The target is a single-stranded DNA-binding protein from Methylomonas, or possibly one domain of it: MHVVIEKDELIKDQITSRKNGQVFYVAEQPALMFVDHSEYPFHFKLRLAFEDSQQARDSVGPVAKGKYMLADSAFAVSRFGELALQITPKHLKPYSVSSAVNIPRSSAA

The starting design is an 81-residue minibinder: GYFVAYAKKKDGRYLPPLAGNIRENETLEEAVERMRERLRDDPFLSDYEIDESKIKLIGGKPLSEMSQSELIEAYNKILNQ

Predicted structure:
């Protein structure tokens, strides 16, 4: 299983809390989840920003186009007793090739 | 045990699978309705509706009793169904 970001564009919106009328500024990025042996991916959105100011929301940039793995921390039971993957940028790791590899040392000055 | 559900938008696109506990005094139908209400109340998820034809019961340990490694394994099994 892996995640793909096809576009480096954001979807921006604002929402108003029904509880207290507070306005929140949100940013999301479309993402795909590919599963082994499946022809069709699942579609979801990365939750990039949920802020109480437009300036804070606008300071958030997109995740780069590419292929990613999920960190183990993405798998947790919510306060509602649910396992529903809430994926944020911190839950994405670069897609890695499975192999035993010596870590090359960088040239030191 | 727990149940598995799939939520989709009007255009037919699905979220990744959802799994939820069934409470001790709760029927499956009540647990599914509770998940539906949570989706409806989340401003990011309110456009998704549970596909009633894809609801499944999974026996065994409830989600709240699983370790992180058990959750990962359970979710991967759901994905590969």

The site runs across target strands carrying Phe42 to Phe50 and the stretch from Asp72 to Gln86. The binder lays a loop near target Phe42, His43 and Phe44, and makes backbone hydrogen bonds to target Gly81 and Leu83. Its first helix faces target Phe80 and Glu82, the following loop reaches target Arg47, and its second helix covers target Phe75 to Val77.

All structures and binding outcomes here are computational estimates, and none has been measured. Each step alters the working design, initially the starting one, and is compared with it. Replacements are discarded unless described as kept.

My read on the first step, leucine 71 to phenylalanine, is a large loss in predicted affinity. Leu71, in the binder's second helix, nestles against target Ala76, Val77 and Leu83. The variant cannot be placed reliably on the target, so it is only an inference that the ring fits poorly there.

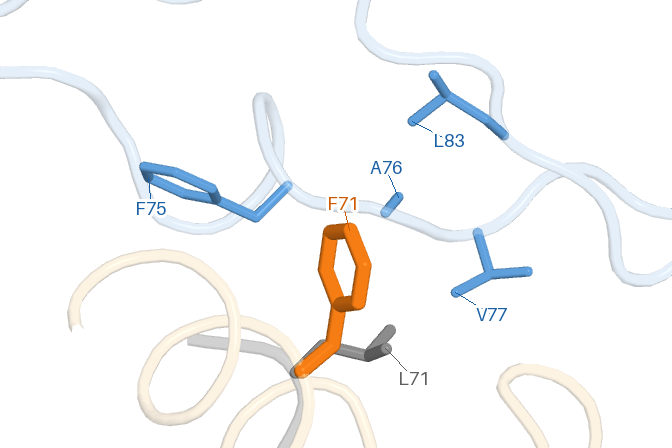
Leucine 71 to phenylalanine near target Phe75, Ala76, Val77 and Leu83, with the old side chain gray, the new one orange and the target's residues blue. In every panel, a dashed line is a polar contact in that particular model; only those that persist from model to model count as bonds in the text.

With tyrosine 6 to phenylalanine, arginine 13 to tyrosine and asparagine 21 to glutamate, the binder's modelled hold loosens. In the binder's first strand, position 6 loses target Phe42. In its loops, Tyr13 extends the arginine's contact with target His43 to Pro30, Phe44 and Lys45, and Glu21 retains the backbone bond to target Gly81. Binder Pro16, however, slips off target Phe42 and Phe44. No single replacement can be blamed.

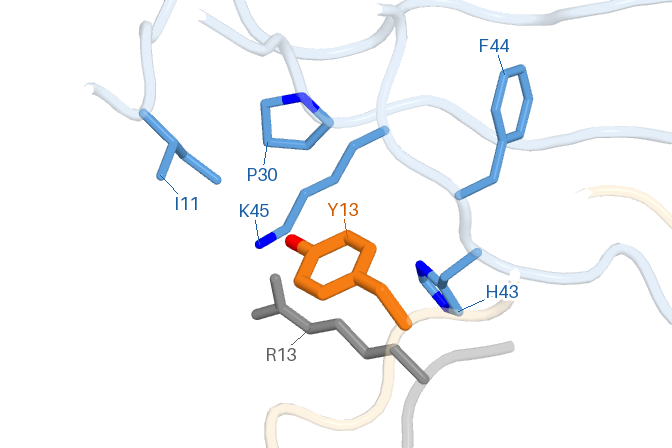
Arginine 13 to tyrosine near target Pro30, His43, Phe44 and Lys45, with the old binder overlaid on the new pose.

Changing proline 17 to leucine probably leaves the binder attached far less tightly. This loop proline rests on target Phe42, and the variant yields no dependable complex. Leucine is also hydrophobic, so the missing ingredient may be the proline's shape or its restraint of the backbone.

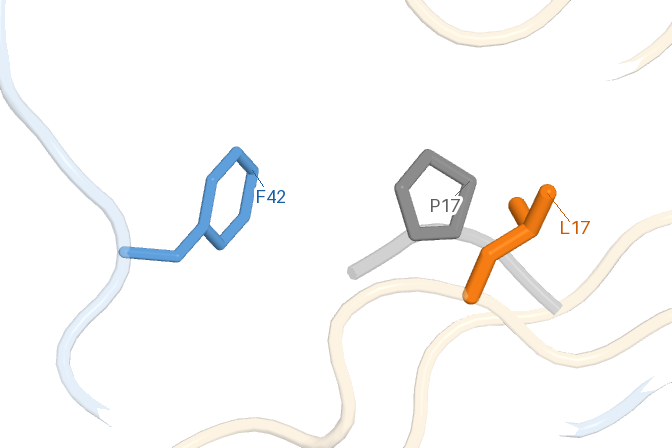
Proline 17 to leucine beside target Phe42.

For leucine 15 to proline, my read is a gain in predicted affinity. Leu15 leans on target Phe44, whereas Pro15 only grazes target Phe42 and His43, and binder Tyr14 loses target Phe42 as well. The contacts do not explain the gain, though a third consecutive proline may stiffen the loop in a useful shape. Pro15 is kept in the working design.

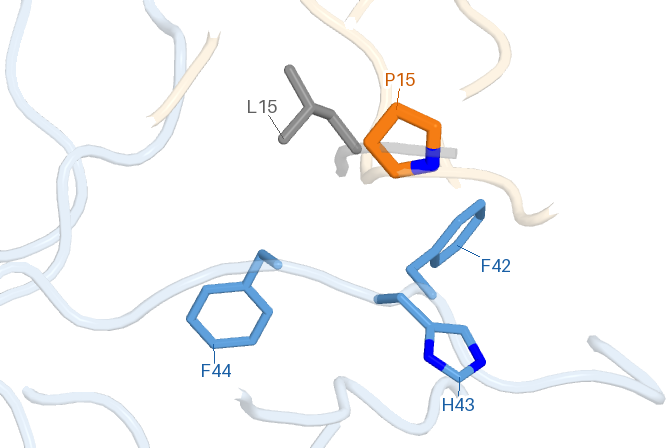
Leucine 15 to proline near target Phe42, His43 and Phe44.

With glycine 20 to leucine, phenylalanine 44 to lysine and isoleucine 72 to leucine, the predicted hold loosens greatly. Binder Phe44 reaches from a loop to target Val26, Glu28, Arg47 and Phe50; lysine retains only the Phe50 contact and a backbone bond to Arg47. Leu20, in the binder's second strand, meets target Glu82, and helical Leu72 trades target Asp72 for Met1. The binder shifts and its Tyr14 loses a backbone bond to target His43. Losing the ring is a plausible cause, but is not isolated.

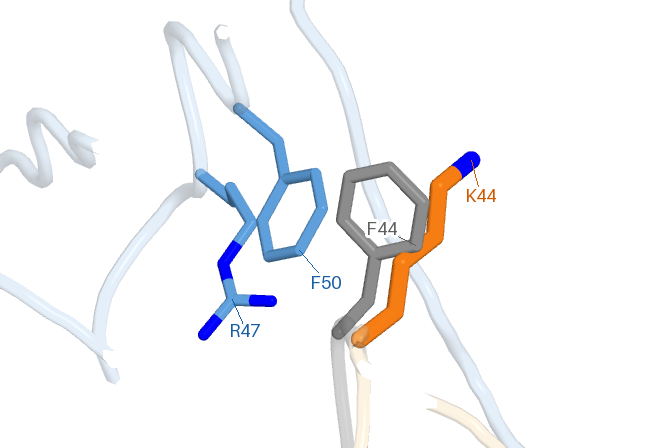
Phenylalanine 44 to lysine near target Arg47 and Phe50, with the old binder overlaid on the new pose.

Together, proline 16 to valine, leucine 71 to isoleucine and isoleucine 72 to serine probably leave binding far weaker. Binder Pro16 sits against target Met33, Phe42 and Phe44, while the helical pair covers target Asp72 and Phe75 to Val77. No trustworthy arrangement emerges to compare with these. Disturbing two largely hydrophobic patches at once may be too much.

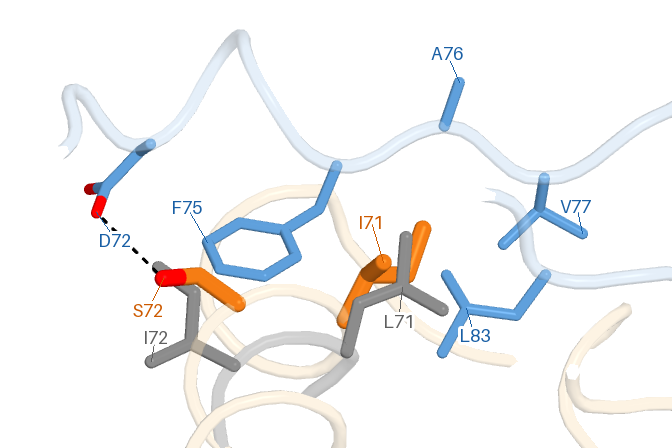
Leucine 71 to isoleucine and isoleucine 72 to serine near target Asp72, Phe75, Ala76, Val77 and Leu83.

My read on asparagine 21 to aspartate, leucine 45 to glutamine and isoleucine 72 to valine is a large gain in predicted affinity. Loop residue Leu45 only skims target Arg47 and Ala84, but glutamine's amide hydrogen-bonds to the Ala84 backbone. Binder Asp21 preserves the backbone bond to target Gly81, and Val72 still meets target Asp72 and Phe75. Binder Pro16 also gains target Leu85, and binder Phe44 gains target Lys45. The new hydrogen bond is an appealing explanation, but the credit belongs to the group. All three replacements are kept.

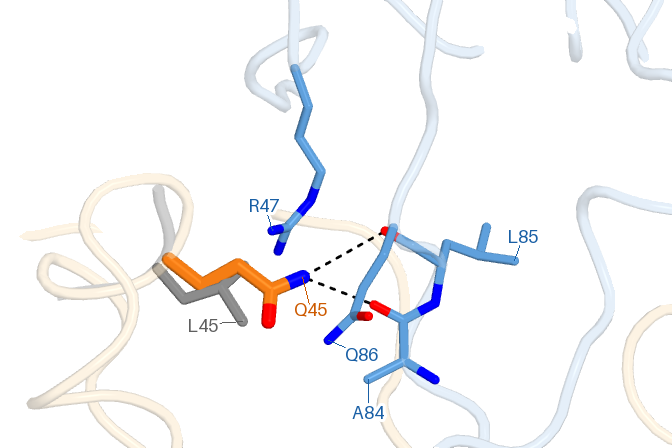
Leucine 45 to glutamine near target Arg47, Ala84, Leu85 and Gln86.

With aspartate 21 to histidine, aspartate 41 to tyrosine and phenylalanine 44 to glycine, the computed hold loosens sharply. His21 adds a hydrogen bond to target Gly81, and Tyr41, in the first helix, bonds to target Arg18, which the aspartate hardly reached. Glycine, however, gives up the ring's broad contact from target Val26 to Phe50, and binder Gln45 loses its bond to target Ala84. The added polar contacts seemingly cannot make up for the vacated surface.

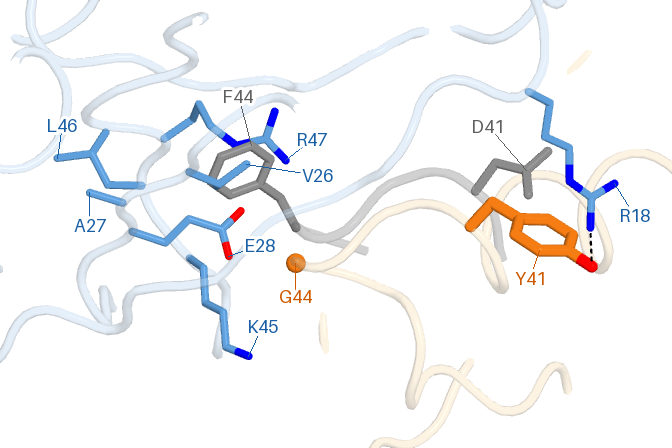
Phenylalanine 44 to glycine and aspartate 41 to tyrosine near target Arg18, Val26, Glu28, Lys45 and Arg47.

Replacing valine 72 with glutamate probably leaves the binder holding far less tightly. Glutamate still touches target Phe75, but brings a negative charge close to target Asp72, where valine made a neutral contact. Repulsion is the likely reason, and binder Pro16 also loses target Leu85.

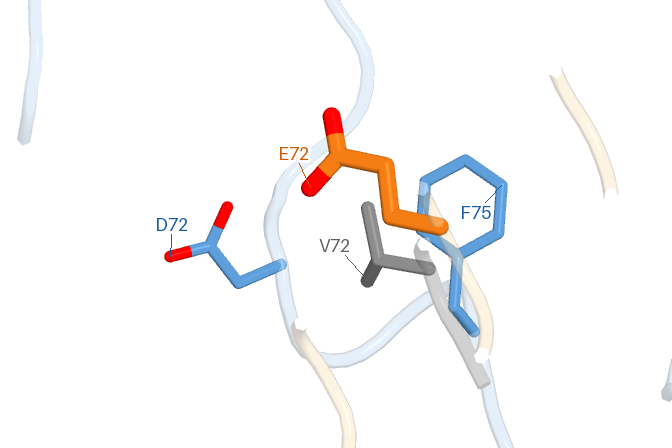
Valine 72 to glutamate beside target Asp72 and Phe75.

I read isoleucine 58 to proline as a large loss in predicted affinity. Neither residue has a lasting contact with the target, yet binder Pro16 and Leu18 lose target Leu85 and Ala84 respectively. Position 58 lies in the binder's fourth strand, and proline lacks a backbone hydrogen-bond donor, so it may distort the fold supporting the interface.

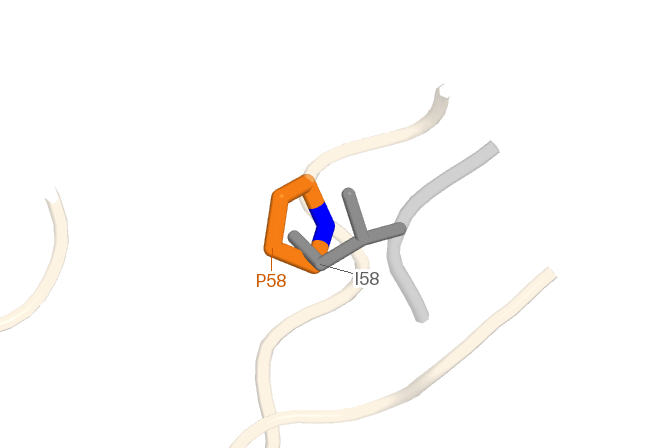
Isoleucine 58 to proline, with no target residue close enough to be drawn.

With proline 15 to glutamate, alanine 19 to serine and arginine 34 to valine, the expected hold becomes much looser. Glu15 loses the proline's light touch on target Phe42 and His43, while Ser19, in the second strand, maintains the backbone bond to target Leu83. Valine in the first helix cannot reproduce arginine's hydrogen bond to the target Phe80 backbone. Binder Pro16 also leaves target Met33 and Leu85. A floppier loop and the missing bond could both contribute.

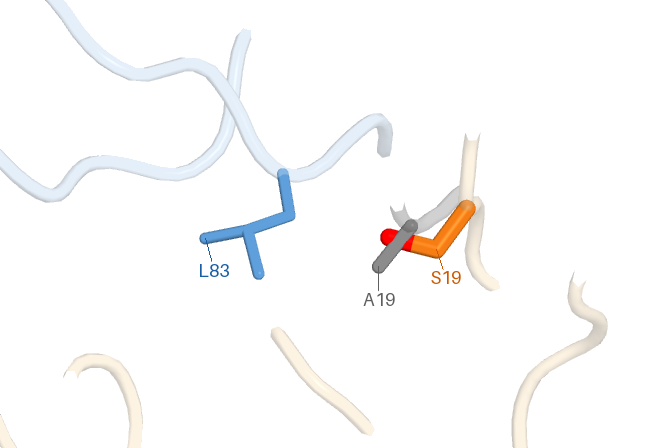
Alanine 19 to serine beside target Leu83.

Proline 16 to tyrosine, glutamine 45 to leucine and tyrosine 48 to valine probably leave binding much weaker. Tyr16 touches target Leu85 and bonds to its backbone, but abandons target Met33, Phe42 and Phe44. Leu45 exchanges the hydrogen bond to target Ala84 for contact with Gln86. Val48, in the third strand, loses a faint contact with target His43 and Phe44. Binder Tyr14 gains side-chain contacts but loses its backbone bond to target His43, suggesting a loop out of position.

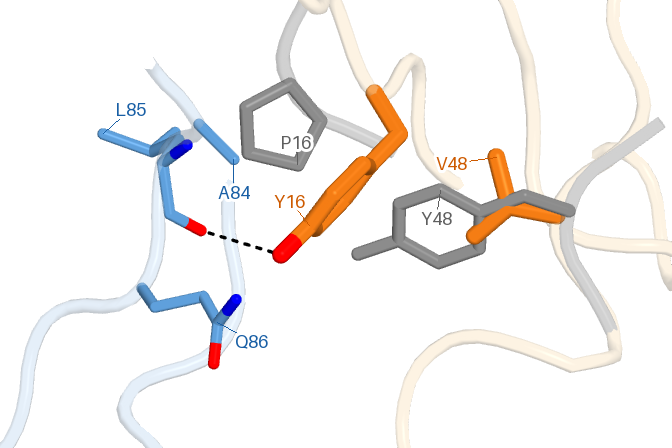
Proline 16 to tyrosine and tyrosine 48 to valine near target Ala84, Leu85 and Gln86, with the old binder overlaid on the new pose.

My read on proline 15 to aspartate is a large drop in predicted affinity. Like the proline, aspartate only brushes target His43, but neighbouring binder Tyr14 loses its backbone bond to that residue. This lone replacement supports the idea that Pro15 matters through loop shape more than direct contact.

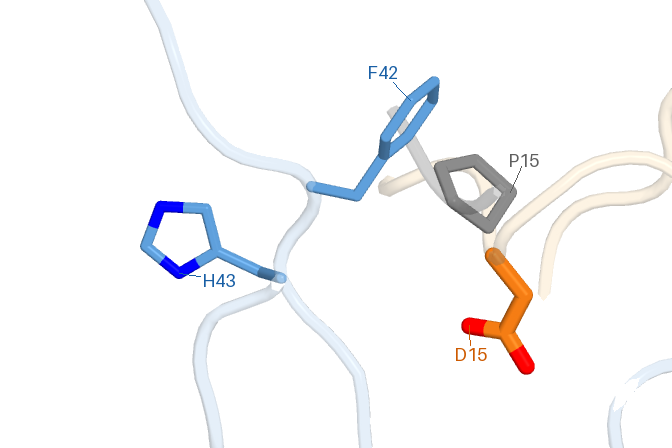
Proline 15 to aspartate near target Phe42 and His43.

With aspartate 21 to glutamate, glutamine 45 to leucine and glutamine 68 to lysine, the modelled hold slackens greatly. Glu21 retains the bond to target Gly81, but Leu45 has no stable partner in place of target Ala84. In the second helix, Gln68 bonds to the backbones of target Asp72 and Phe75. Lysine retains only the latter and forms no salt bridge with Asp72. Binder Tyr14 again loses its bond to target His43. Both amides may matter, though neither is tested alone.

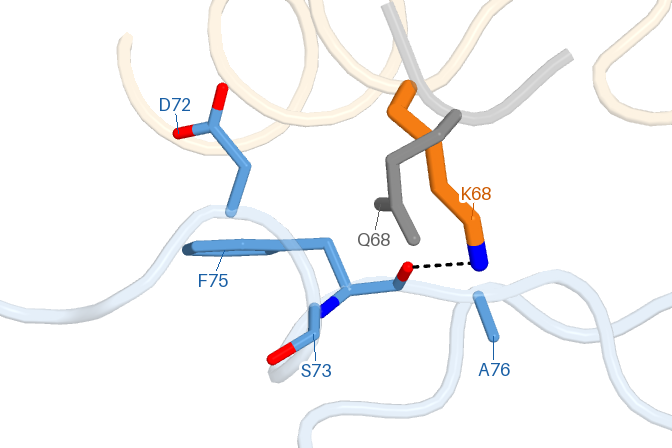
Glutamine 68 to lysine near target Asp72, Ser73, Phe75 and Ala76.

Phenylalanine 44 to valine probably leaves the binder gripping far less tightly. Valine reaches target Glu28 and Arg47 but loses Val26, Lys45 and Phe50. Hydrophobicity alone appears insufficient: the site seems to need the ring's breadth, consistent with the lysine and glycine variants.

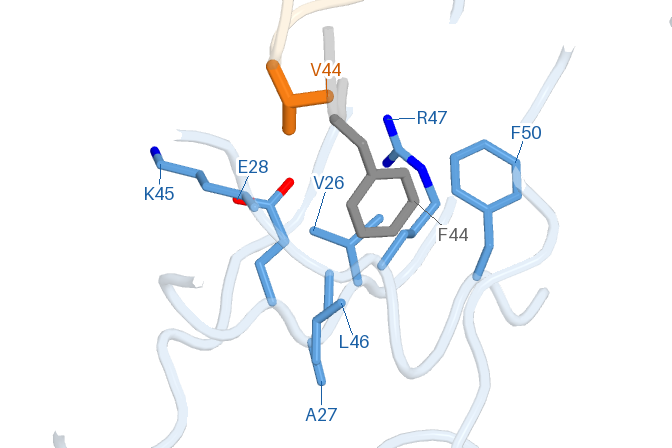
Phenylalanine 44 to valine near target Val26, Glu28, Lys45, Arg47 and Phe50.

For lysine 9 to arginine, alanine 19 to arginine and methionine 35 to tyrosine, my read is a large loss in predicted affinity. Arg9, in the first strand, has only a glancing contact with target His43, where lysine rested. Arg19 preserves the backbone bond to target Leu83 and leans on that residue, while helical Tyr35 meets target Glu82 as methionine did. Binder Leu18 loses target Ala84, and binder Arg34 loses its bond to target Phe80. The bulkier side chains may displace their neighbours, but the cause is unresolved.

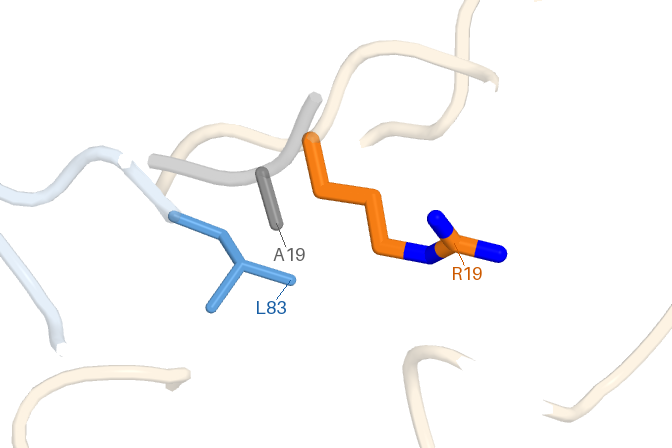
Alanine 19 to arginine beside target Leu83.

With leucine 71 to phenylalanine, now in the current working design, the predicted hold loosens. This time a complex is resolved, and the ring adds target Ala76 and Leu83 to the leucine's contacts with Phe75 and Val77. However, binder Leu18 and Gln45 both lose target Ala84. The larger residue may gain local contact at the expense of the fit elsewhere.

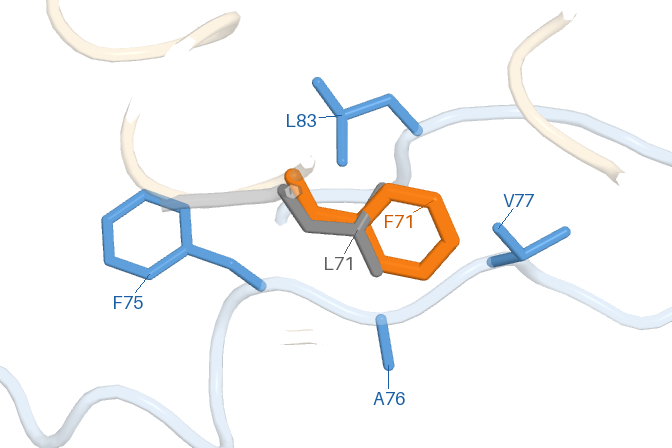
Leucine 71 to phenylalanine near target Phe75, Ala76, Val77 and Leu83.

The best design overall carries leucine 15 to proline, asparagine 21 to aspartate, leucine 45 to glutamine and isoleucine 72 to valine. Its interface is confidently modelled, and it is predicted to bind far better than the start: GYFVAYAKKKDGRYPPPLAGDIRENETLEEAVERMRERLRDDPFQSDYEIDESKIKLIGGKPLSEMSQSELVEAYNKILNQ

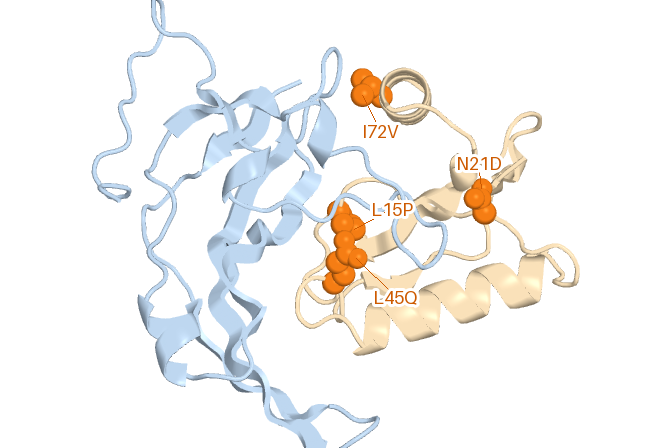
The whole final complex, with the target pale blue, the binder pale orange and the side chains that differ from the start as orange spheres.

Against this target, the predictions favor prolines at binder positions 15 to 17, with Pro16 against target Met33, Phe42, Phe44 and Leu85. They favor a broad aromatic ring at binder position 44, spanning target Val26, Arg47 and Phe50. On the second helix, they prefer leucine at 71 and a compact hydrophobic residue such as valine at 72, both facing target Phe75. Binder Tyr75 and Leu79 extend that hydrophobic face but are never varied.

The favored designs also bond to the target's backbone: binder Tyr14, Ala19 and Asp21 use their own backbones to reach target His43, Leu83 and Gly81, while binder Arg34, Gln45 and Gln68 use side chains to reach target Phe80, Ala84, and Asp72 with Phe75. Evidence for those side chains comes only from grouped replacements, and the salt bridges from binder Arg38 and Asp42 to target Glu82 and Arg47 remain untested.

The predictions argue against acidic residues at binder positions 15 and 72, leucine at 17, a small side chain at 44, phenylalanine at 71 and proline in the strand at 58. Throughout, they favor preserving the existing fit over adding local contacts that disturb it.